The nanobody covered a patch of the translation initiation inhibitor YjgF from Acetobacter where helix, loop and strand lie side by side. Aromatic and methionine side chains made much of this surface hydrophobic, while charged residues and exposed backbone offered polar partners.

Target sequence: MKDKTLTRNARSAASRPHVVQTMGGFVLEGLYAPQFRGMELADQCRAAFEEAVPLLEAHDLTLRDVSRIVCHIADADEFPASFPVFRQFFSTTSPGMTMMWLKNAPSSVPKIMIDLIINVPQDEELEAGAGF

Starting nanobody: QWQLVESGGGLVQAGGSLRLSCTASGFTVSSYPMAWYRQTAGNEREWVAFIFTGGYTSYAKSVKGRFTISRDNAKNTVYLQMNSLKPEDTAVYYCATSLDPNRFYDFTHWGQGTPVTVSS

Computed backbone of the complex, before any changes:
């Protein structure tokens, strides 16, 4: 039996990034650089992934378990400069990418915020030809 | 087989304009993010402009407001319109893509390049 405790806290501006257990796996929500002001997007992205590693390890997960990266991007012109950061942290895997473009985002928000989705395989493929 | 062919490079006076083309064969440009890079002798390739599959665009700070990336899906071609050219824009210009949509940040497919010279 997997421990599938669901936590349904509303995310707030003061919330730390945290792992949420879902029906099909886990989501690490709300990754961003805590001291993002004055930082370029690539540096914010690096700080977010560096923080993600210990958070995932606390749940016996690694970045290799990530199936989808959701990026909330407030500065589209800076985003491609982060590509070496993605190559560094996902050098051996190819998670899916979702890009959410935030137009006219105020300086009070990070240039990039990241959610990591981890899909755990279901045991449904082990149901051999179940009769009705 | 995939191919990217750049054209439209040449010699232009500072303050002038030039339009580069990148024509693809073997794949559809609208299905992949496309980028322009440039390179001067002895240096690494520098990102210039990016167009995502949904049509969203982004630009390096050094070219923002002067360069425009666009695509024509009917001609399977990506363009770089370069206005208000400066001598520091002198480089070989490359178009590039990744044909792995899950690793779009890992450009593995490049054209041959088209040289641009901006005289003072």
């Amino acid at each position: 039996m997997k421990d599938k405790t669901l936590t349904r806290n509303a995310r707030s501006a003061a919330s730390r990034p945290h792992v949420v257990q879902t029906m099909g796996g886990f989501v690490l929500e709300g990754l961003y650089a805590p001291q993002f002001r004055g930082m370029e997007l690539a540096d914010q992205c690096r700080a977010a992934f560096e923080e993600a590693v210990p958070l995932l390890e606390a749940h016996d997960l690694t970045l290799r378990d990530v199936s989808r990266i959701v990026c909330h991007i407030a500065d589209a012109d800076e985003f491609p400069a982060s590509f070496p950061v993605f190559r560094q942290f996902f050098s051996t895997t190819s998670p899916g990418m979702t890009m959410m473009w935030l137009k006219n985002a105020p300086s009070s928000v990070p240039k990039i915020m990241i959610d990591l989705i981890i899909n755990v395989p279901q045991d449904e493929e082990l149901e051999a030809g179940a009769g009705f | 087989q995939w191919q990217l062919v750049e054209s439209g490079g040449g010699l232009v006076q500072a303050g002038g304009s030039l339009r580069l083309s990148c024509t693809a064969s073997g794949f559809t440009v609208s299905s992949y993010p496309m980028a322009w890079y440039r390179q001067t002798a002895g240096n690494e390739r520098e990102w210039v402009a990016f167009i995502f599959t949904g049509g969203y665009t982004s630009y390096a700070k050094s070219v923002k407001g002067r360069f425009t990336i666009s695509r024509d899906n009917a001609k399977n071609t990506v363009y770089l319109q370069m206005n208000s050219l400066k001598p520091e824009d002198t480089a070989v210009y490359y178009c590039a893509t990744s044909l792995d949509p899950n690793r779009f940040y890992d450009f593995t497919h490049w054209g041959q390049g088209t040289p641009v010279t901006v005289s003072s």

All structures and outcomes here are computed predictions of the interface, with no experiment behind them. Residues are numbered sequentially along each chain, not by an antibody scheme. Each mutant was made from and compared with the current lead, initially the starting nanobody.

The predicted consequence of Phe104Pro, in CDR3, was weakened binding. The phenylalanine had nestled among the target's Phe79, Phe83, Met97 and Met99, and the mutant could not be placed reliably. Proline probably left this hydrophobic space unfilled and may also have bent the loop.

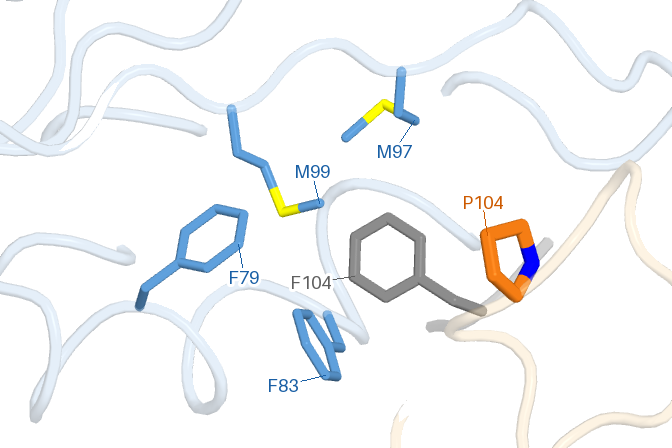
Phe104Pro overlaid on the earlier pose, with the old side chain gray, the new one orange, and target Phe79, Phe83, Met97 and Met99 blue. Here and below, any dashes link polar atoms that lie close in one sampled model; only those that persist from model to model count as bonds in the text.

My read on Arg103Tyr, also in CDR3, was a large predicted loss in affinity. Arginine had hydrogen-bonded to the target backbone at Phe90 and Thr93 and rested against Ser94. No trustworthy complex emerged with tyrosine, whose rigid ring presumably could not reproduce that flexible reach.

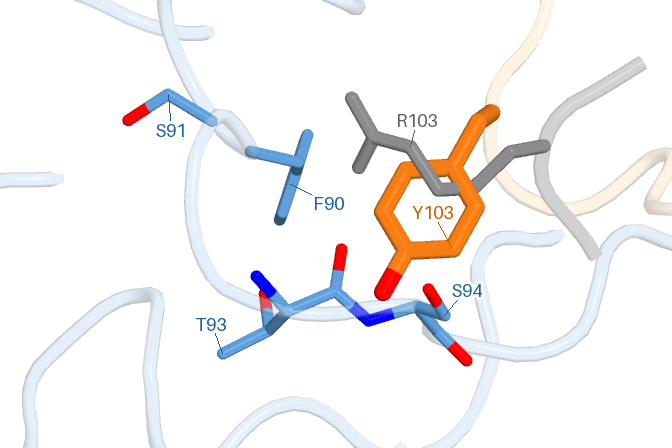
Arg103Tyr overlaid on the earlier pose, near target Phe90, Thr93 and Ser94.

The binder bearing Asp100Gly was predicted to stick far worse than the current lead. This CDR3 aspartate only grazed the target's Ser94, yet without it the binding mode became uncertain. So light a contact explains little, though glycine may have loosened the loop.

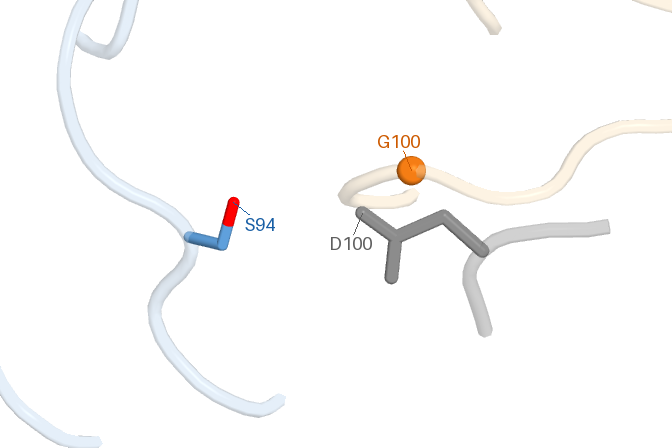
Asp100Gly overlaid on the earlier pose, beside target Ser94.

Tyr56Phe, in CDR2, greatly weakened modelled binding. Tyrosine had leaned against the target's Ala76 and Trp101, whereas the mutant had no dependable placement. Only a hydroxyl was removed, and no hydrogen bond to the target had been seen for it, so the contacts leave this result unexplained.

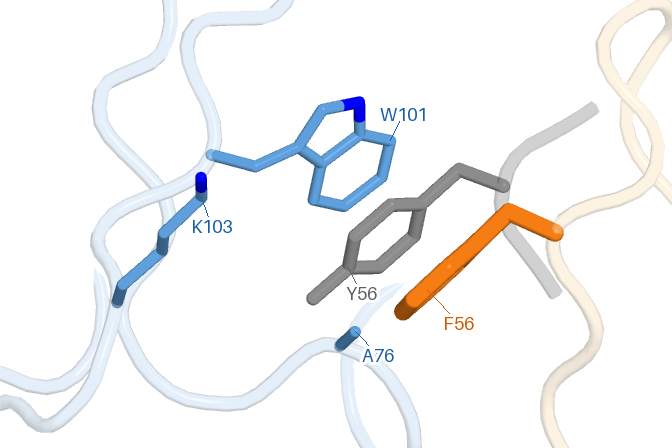
Tyr56Phe with target Ala76, Trp101 and Lys103.

I read Tyr105Trp, in CDR3, as a predicted loss in affinity. Tyrosine had lain against the target's Phe83, Phe86 and Arg87, its backbone hydrogen-bonding to Arg87. The mutant's position was unresolved, perhaps because this version of the nanobody accommodated the larger ring poorly.

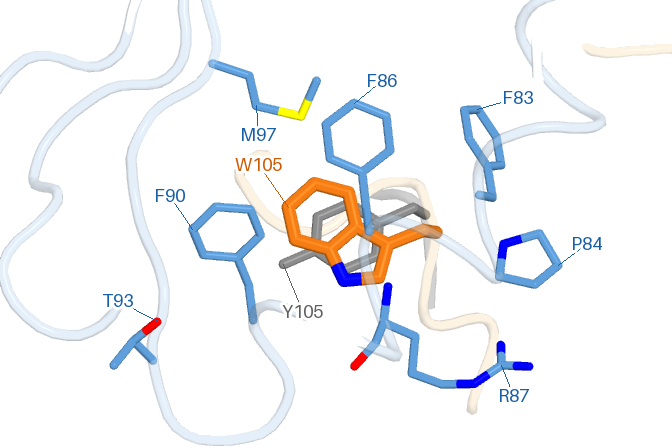
Tyr105Trp near target Phe83, Phe86, Arg87 and Phe90.

With Tyr105Met, the binder was expected to hold the target far less well than the current lead. No convincing arrangement was found. Methionine is hydrophobic, but probably lacked the broad, flat face that tyrosine presented to the target's helix.

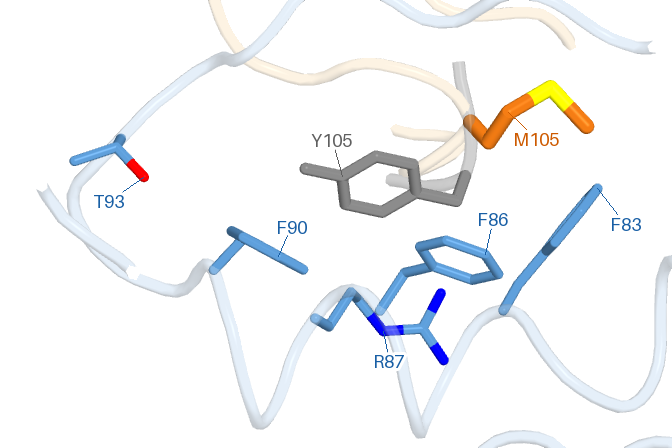
Tyr105Met overlaid on the earlier pose, near target Phe83, Phe86 and Arg87.

The consequence of Tyr56Val was greatly strengthened predicted binding, and this mutant became the current lead. Valine kept the contact with the target's Trp101 and gave up the one with Ala76. A compact, branched side chain may fit beside Trp101 more comfortably than either tyrosine or phenylalanine.

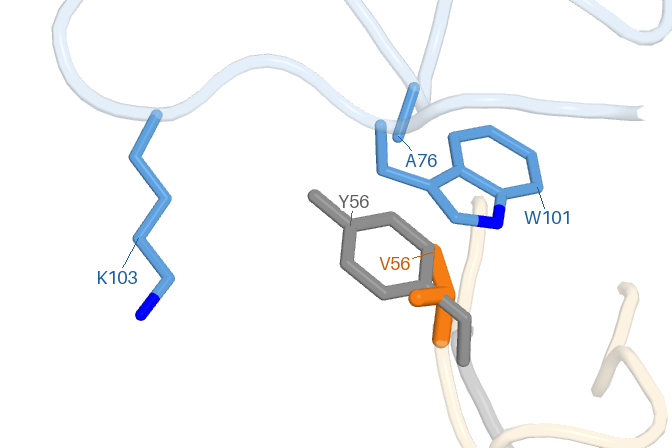
Tyr56Val with target Ala76, Trp101 and Lys103.

My reading of Leu99Ser, in CDR3, was a predicted gain in affinity, and it was carried forward alongside Tyr56Val. Neither leucine nor serine touched the target consistently, so contacts do not account for the gain. A small polar residue may have suited the loop's shape or solvent exposure.

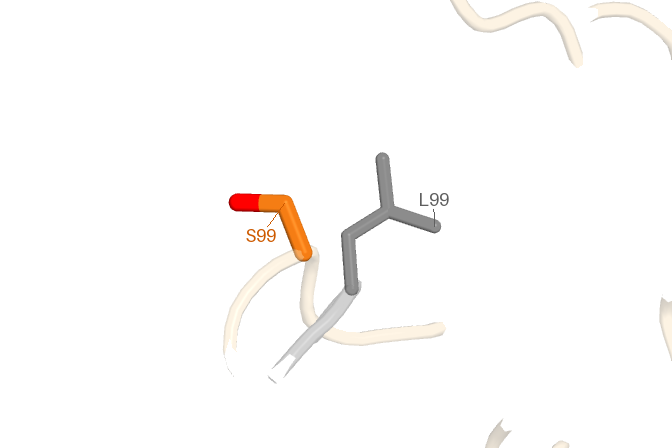
Leu99Ser, with no target residue close enough to draw.

The binder carrying Thr57Phe, in CDR2, was modelled as sticking worse than the current lead. Both side chains merely brushed the target's Ala76 and Asp77. Elsewhere, binder Trp47 reached target Asp77, binder Phe52 met target Pro80, and binder Arg103 regained a hydrogen bond to target Phe90 that had lapsed in the lead. Added contacts thus did not guarantee a better design.

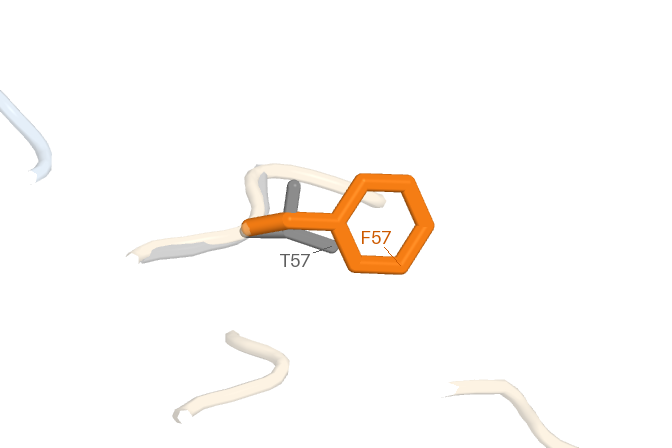
Thr57Phe, with no target residue near enough to show.

Thr57Tyr resulted in weaker predicted binding. Tyrosine, like threonine, only skimmed the target's Ala76 and Asp77. Since both aromatic replacements fared worse, threonine may have mattered to the nanobody's own structure, as its branched side chain favors an extended backbone.

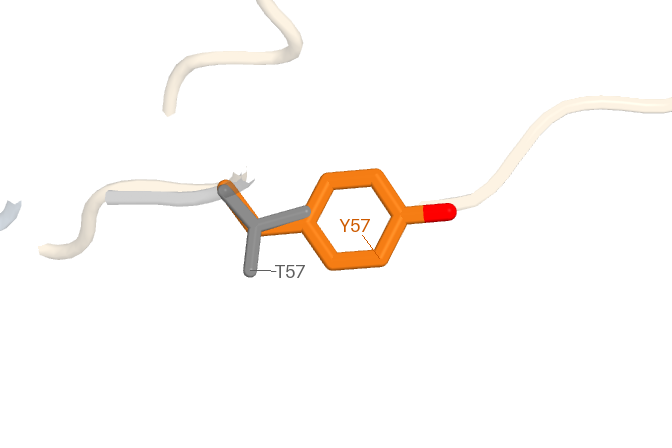
Thr57Tyr, with no target residue in drawing range.

I took Phe107Pro, in CDR3, to be a gain in computed affinity, and it joined the current lead. Phenylalanine had touched the target's Phe83 at the start but no longer did so steadily, and proline made no lasting contact either. Hydrogen bonds appeared from binder Asp100 to target Ser94, and from binder Asn102 and Arg103 to the target backbone at Met97 and Phe90, respectively. Binder Phe52 meanwhile lost touch with target Met99. Proline plausibly stiffened CDR3 in a shape that aligned its polar groups.

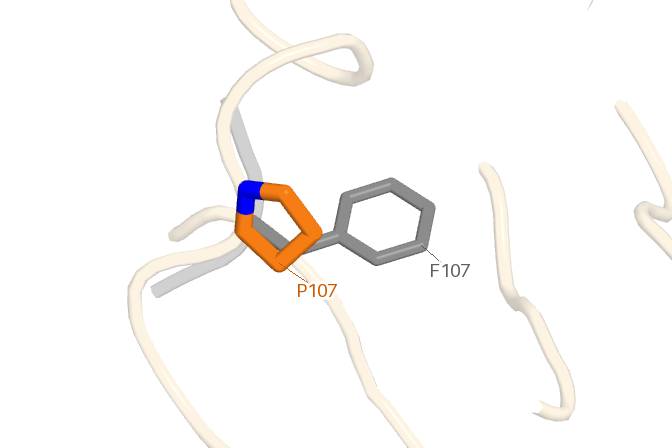
Phe107Pro, with no target residue close enough to draw.

The binder bearing Tyr59Arg, in CDR2, was predicted to stick less well than the current lead. Arginine retained the hydrogen bond from its backbone to the target's Asp77, and added close contact and a salt bridge there. These contacts do not explain the loss, although an exposed salt bridge often barely repays the cost of shedding water.

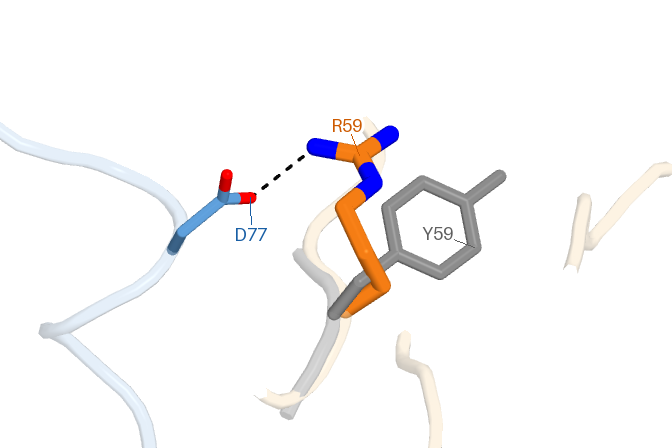
Tyr59Arg beside target Asp77.

The modelled effect of Arg103Asn was weakened binding. Asparagine lost the hydrogen bonds to the target backbone at Phe90 and Thr93 and scarcely reached Ser94. The bonds from binder Asp100 and Asn102 also vanished, although binder Phe52 recovered its contact with target Met99. Together with the tyrosine mutant, this suggested that the site needed arginine's length and hydrogen-bond donors.

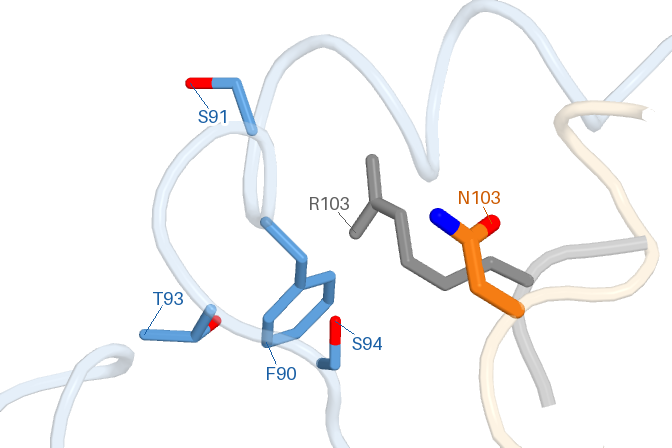
Arg103Asn near target Phe90, Thr93 and Ser94.

My read on Tyr105Trp, now made in the updated lead, was probably no real difference in predicted affinity, and tyrosine stayed. Tryptophan preserved the contacts with the target's Phe83, Phe86 and Arg87, including the backbone hydrogen bond, and also reached Phe90. The same mutation had hurt the starting nanobody, so its effect depended on the surrounding sequence.

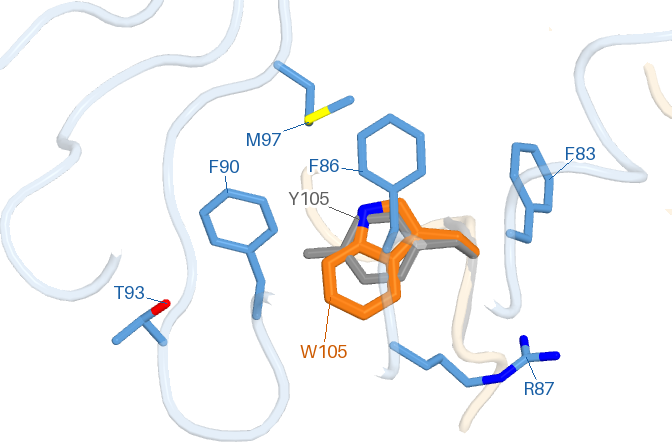
Tyr105Trp with target Phe83, Phe86, Arg87 and Phe90.

With Tyr105Lys, the binder was expected to stick far worse than the current lead. Its placement on the target could not be settled. Lysine removed the ring that faced the target's Phe83 and Phe86, and its positive charge may have been repelled by Arg87.

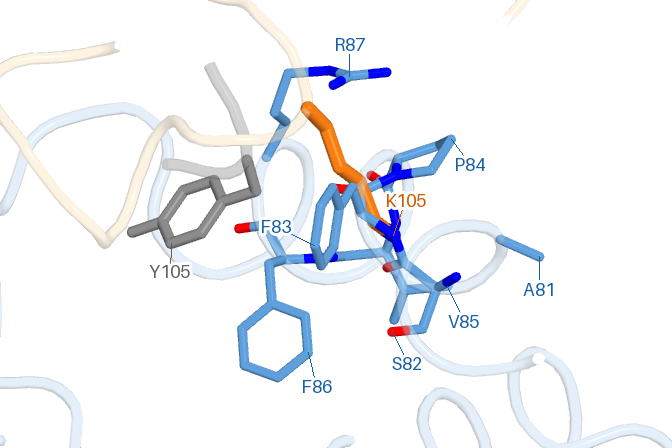
Tyr105Lys overlaid on the earlier pose, near target Phe83, Phe86 and Arg87.

Phe104Val led to much weaker predicted binding. No reliable complex was obtained. Valine, though hydrophobic, was probably too short to span the target's Phe79, Phe83, Met97 and Met99, a shortcoming it shared with proline.

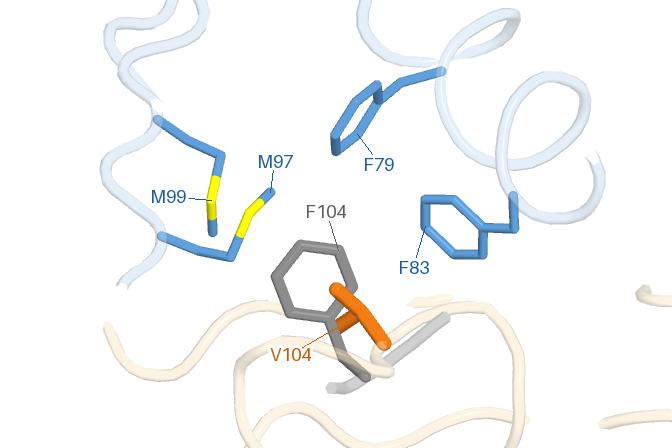
Phe104Val overlaid on the earlier pose, among target Phe79, Phe83, Met97 and Met99.

I read Phe52Ile, in CDR2, as a large loss in modelled affinity. Phenylalanine had sat against the target's Phe79, Phe83 and Trp101, while isoleucine held no consistent contact. CDR3 shifted its interactions too: Asp100 lost target Ser94, Asn102 left target Gly96 and bonded to Met97 through its own backbone instead, and Arg103 and Tyr105 bonded to the target backbone at Ser94 and Pro95, respectively. These bonds apparently could not replace the aromatic packing.

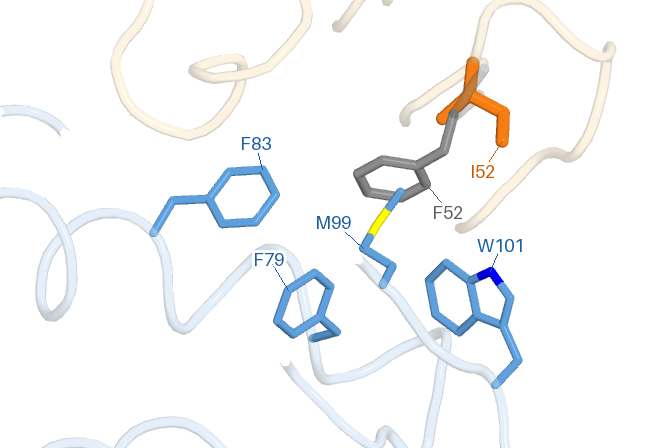
Phe52Ile with target Phe79, Phe83, Met99 and Trp101.

The binder bearing Phe52Tyr was predicted to hold the target far worse than the current lead. Tyrosine touched the target's Met99 and Trp101 but lost Phe79 and Phe83. Its hydroxyl may have been too bulky or too polar for that hydrophobic recess, displacing the ring.

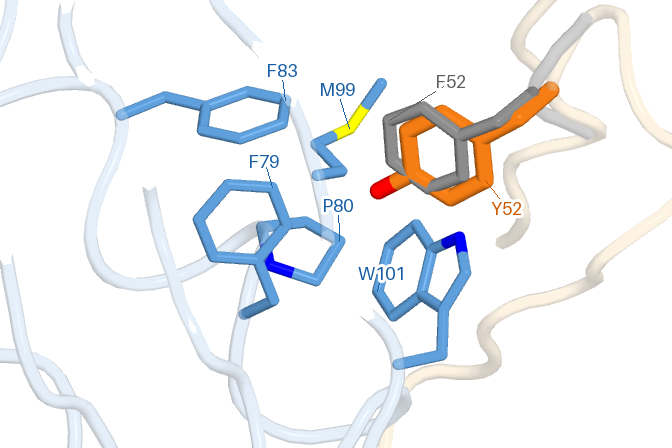
Phe52Tyr with target Phe79, Phe83, Met99 and Trp101.

The best design of the series was Tyr56Val + Leu99Ser + Phe107Pro. It had a confidently modelled interface and was predicted to bind far better than the starting nanobody.

Final nanobody: QWQLVESGGGLVQAGGSLRLSCTASGFTVSSYPMAWYRQTAGNEREWVAFIFTGGVTSYAKSVKGRFTISRDNAKNTVYLQMNSLKPEDTAVYYCATSSDPNRFYDPTHWGQGTPVTVSS

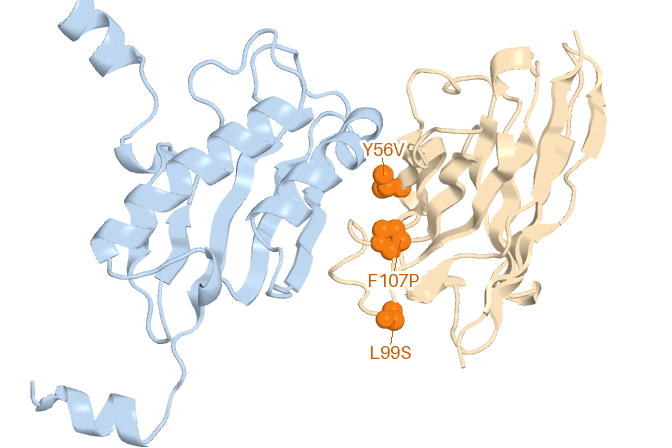
The final complex, with the target pale blue, the binder pale orange, and the side chains of Tyr56Val + Leu99Ser + Phe107Pro as orange spheres.

Against this target, the predictions favored an aromatic core in the binder: Phe52 and Phe104 against the hydrophobic patch around target Phe79 and Phe83, and Tyr105 along the helix, where tryptophan was tolerated only in the later lead. Binder Trp47 and Phe50 covered target Pro80, and binder Lys64 paired with target Asp77, although these were never varied. Around that core, the models preferred a compact valine at binder position 56, Arg103 reaching the target's loop backbone, and Asp100 nearby. Serine at 99 and proline at 107 helped without steady contact, possibly by shaping CDR3. The changes to avoid in the binder were shrinking the core rings, adding a hydroxyl at 52 or a positive charge at 105, replacing Arg103, and putting glycine at 100, an aromatic ring at 56 or 57, or arginine at 59.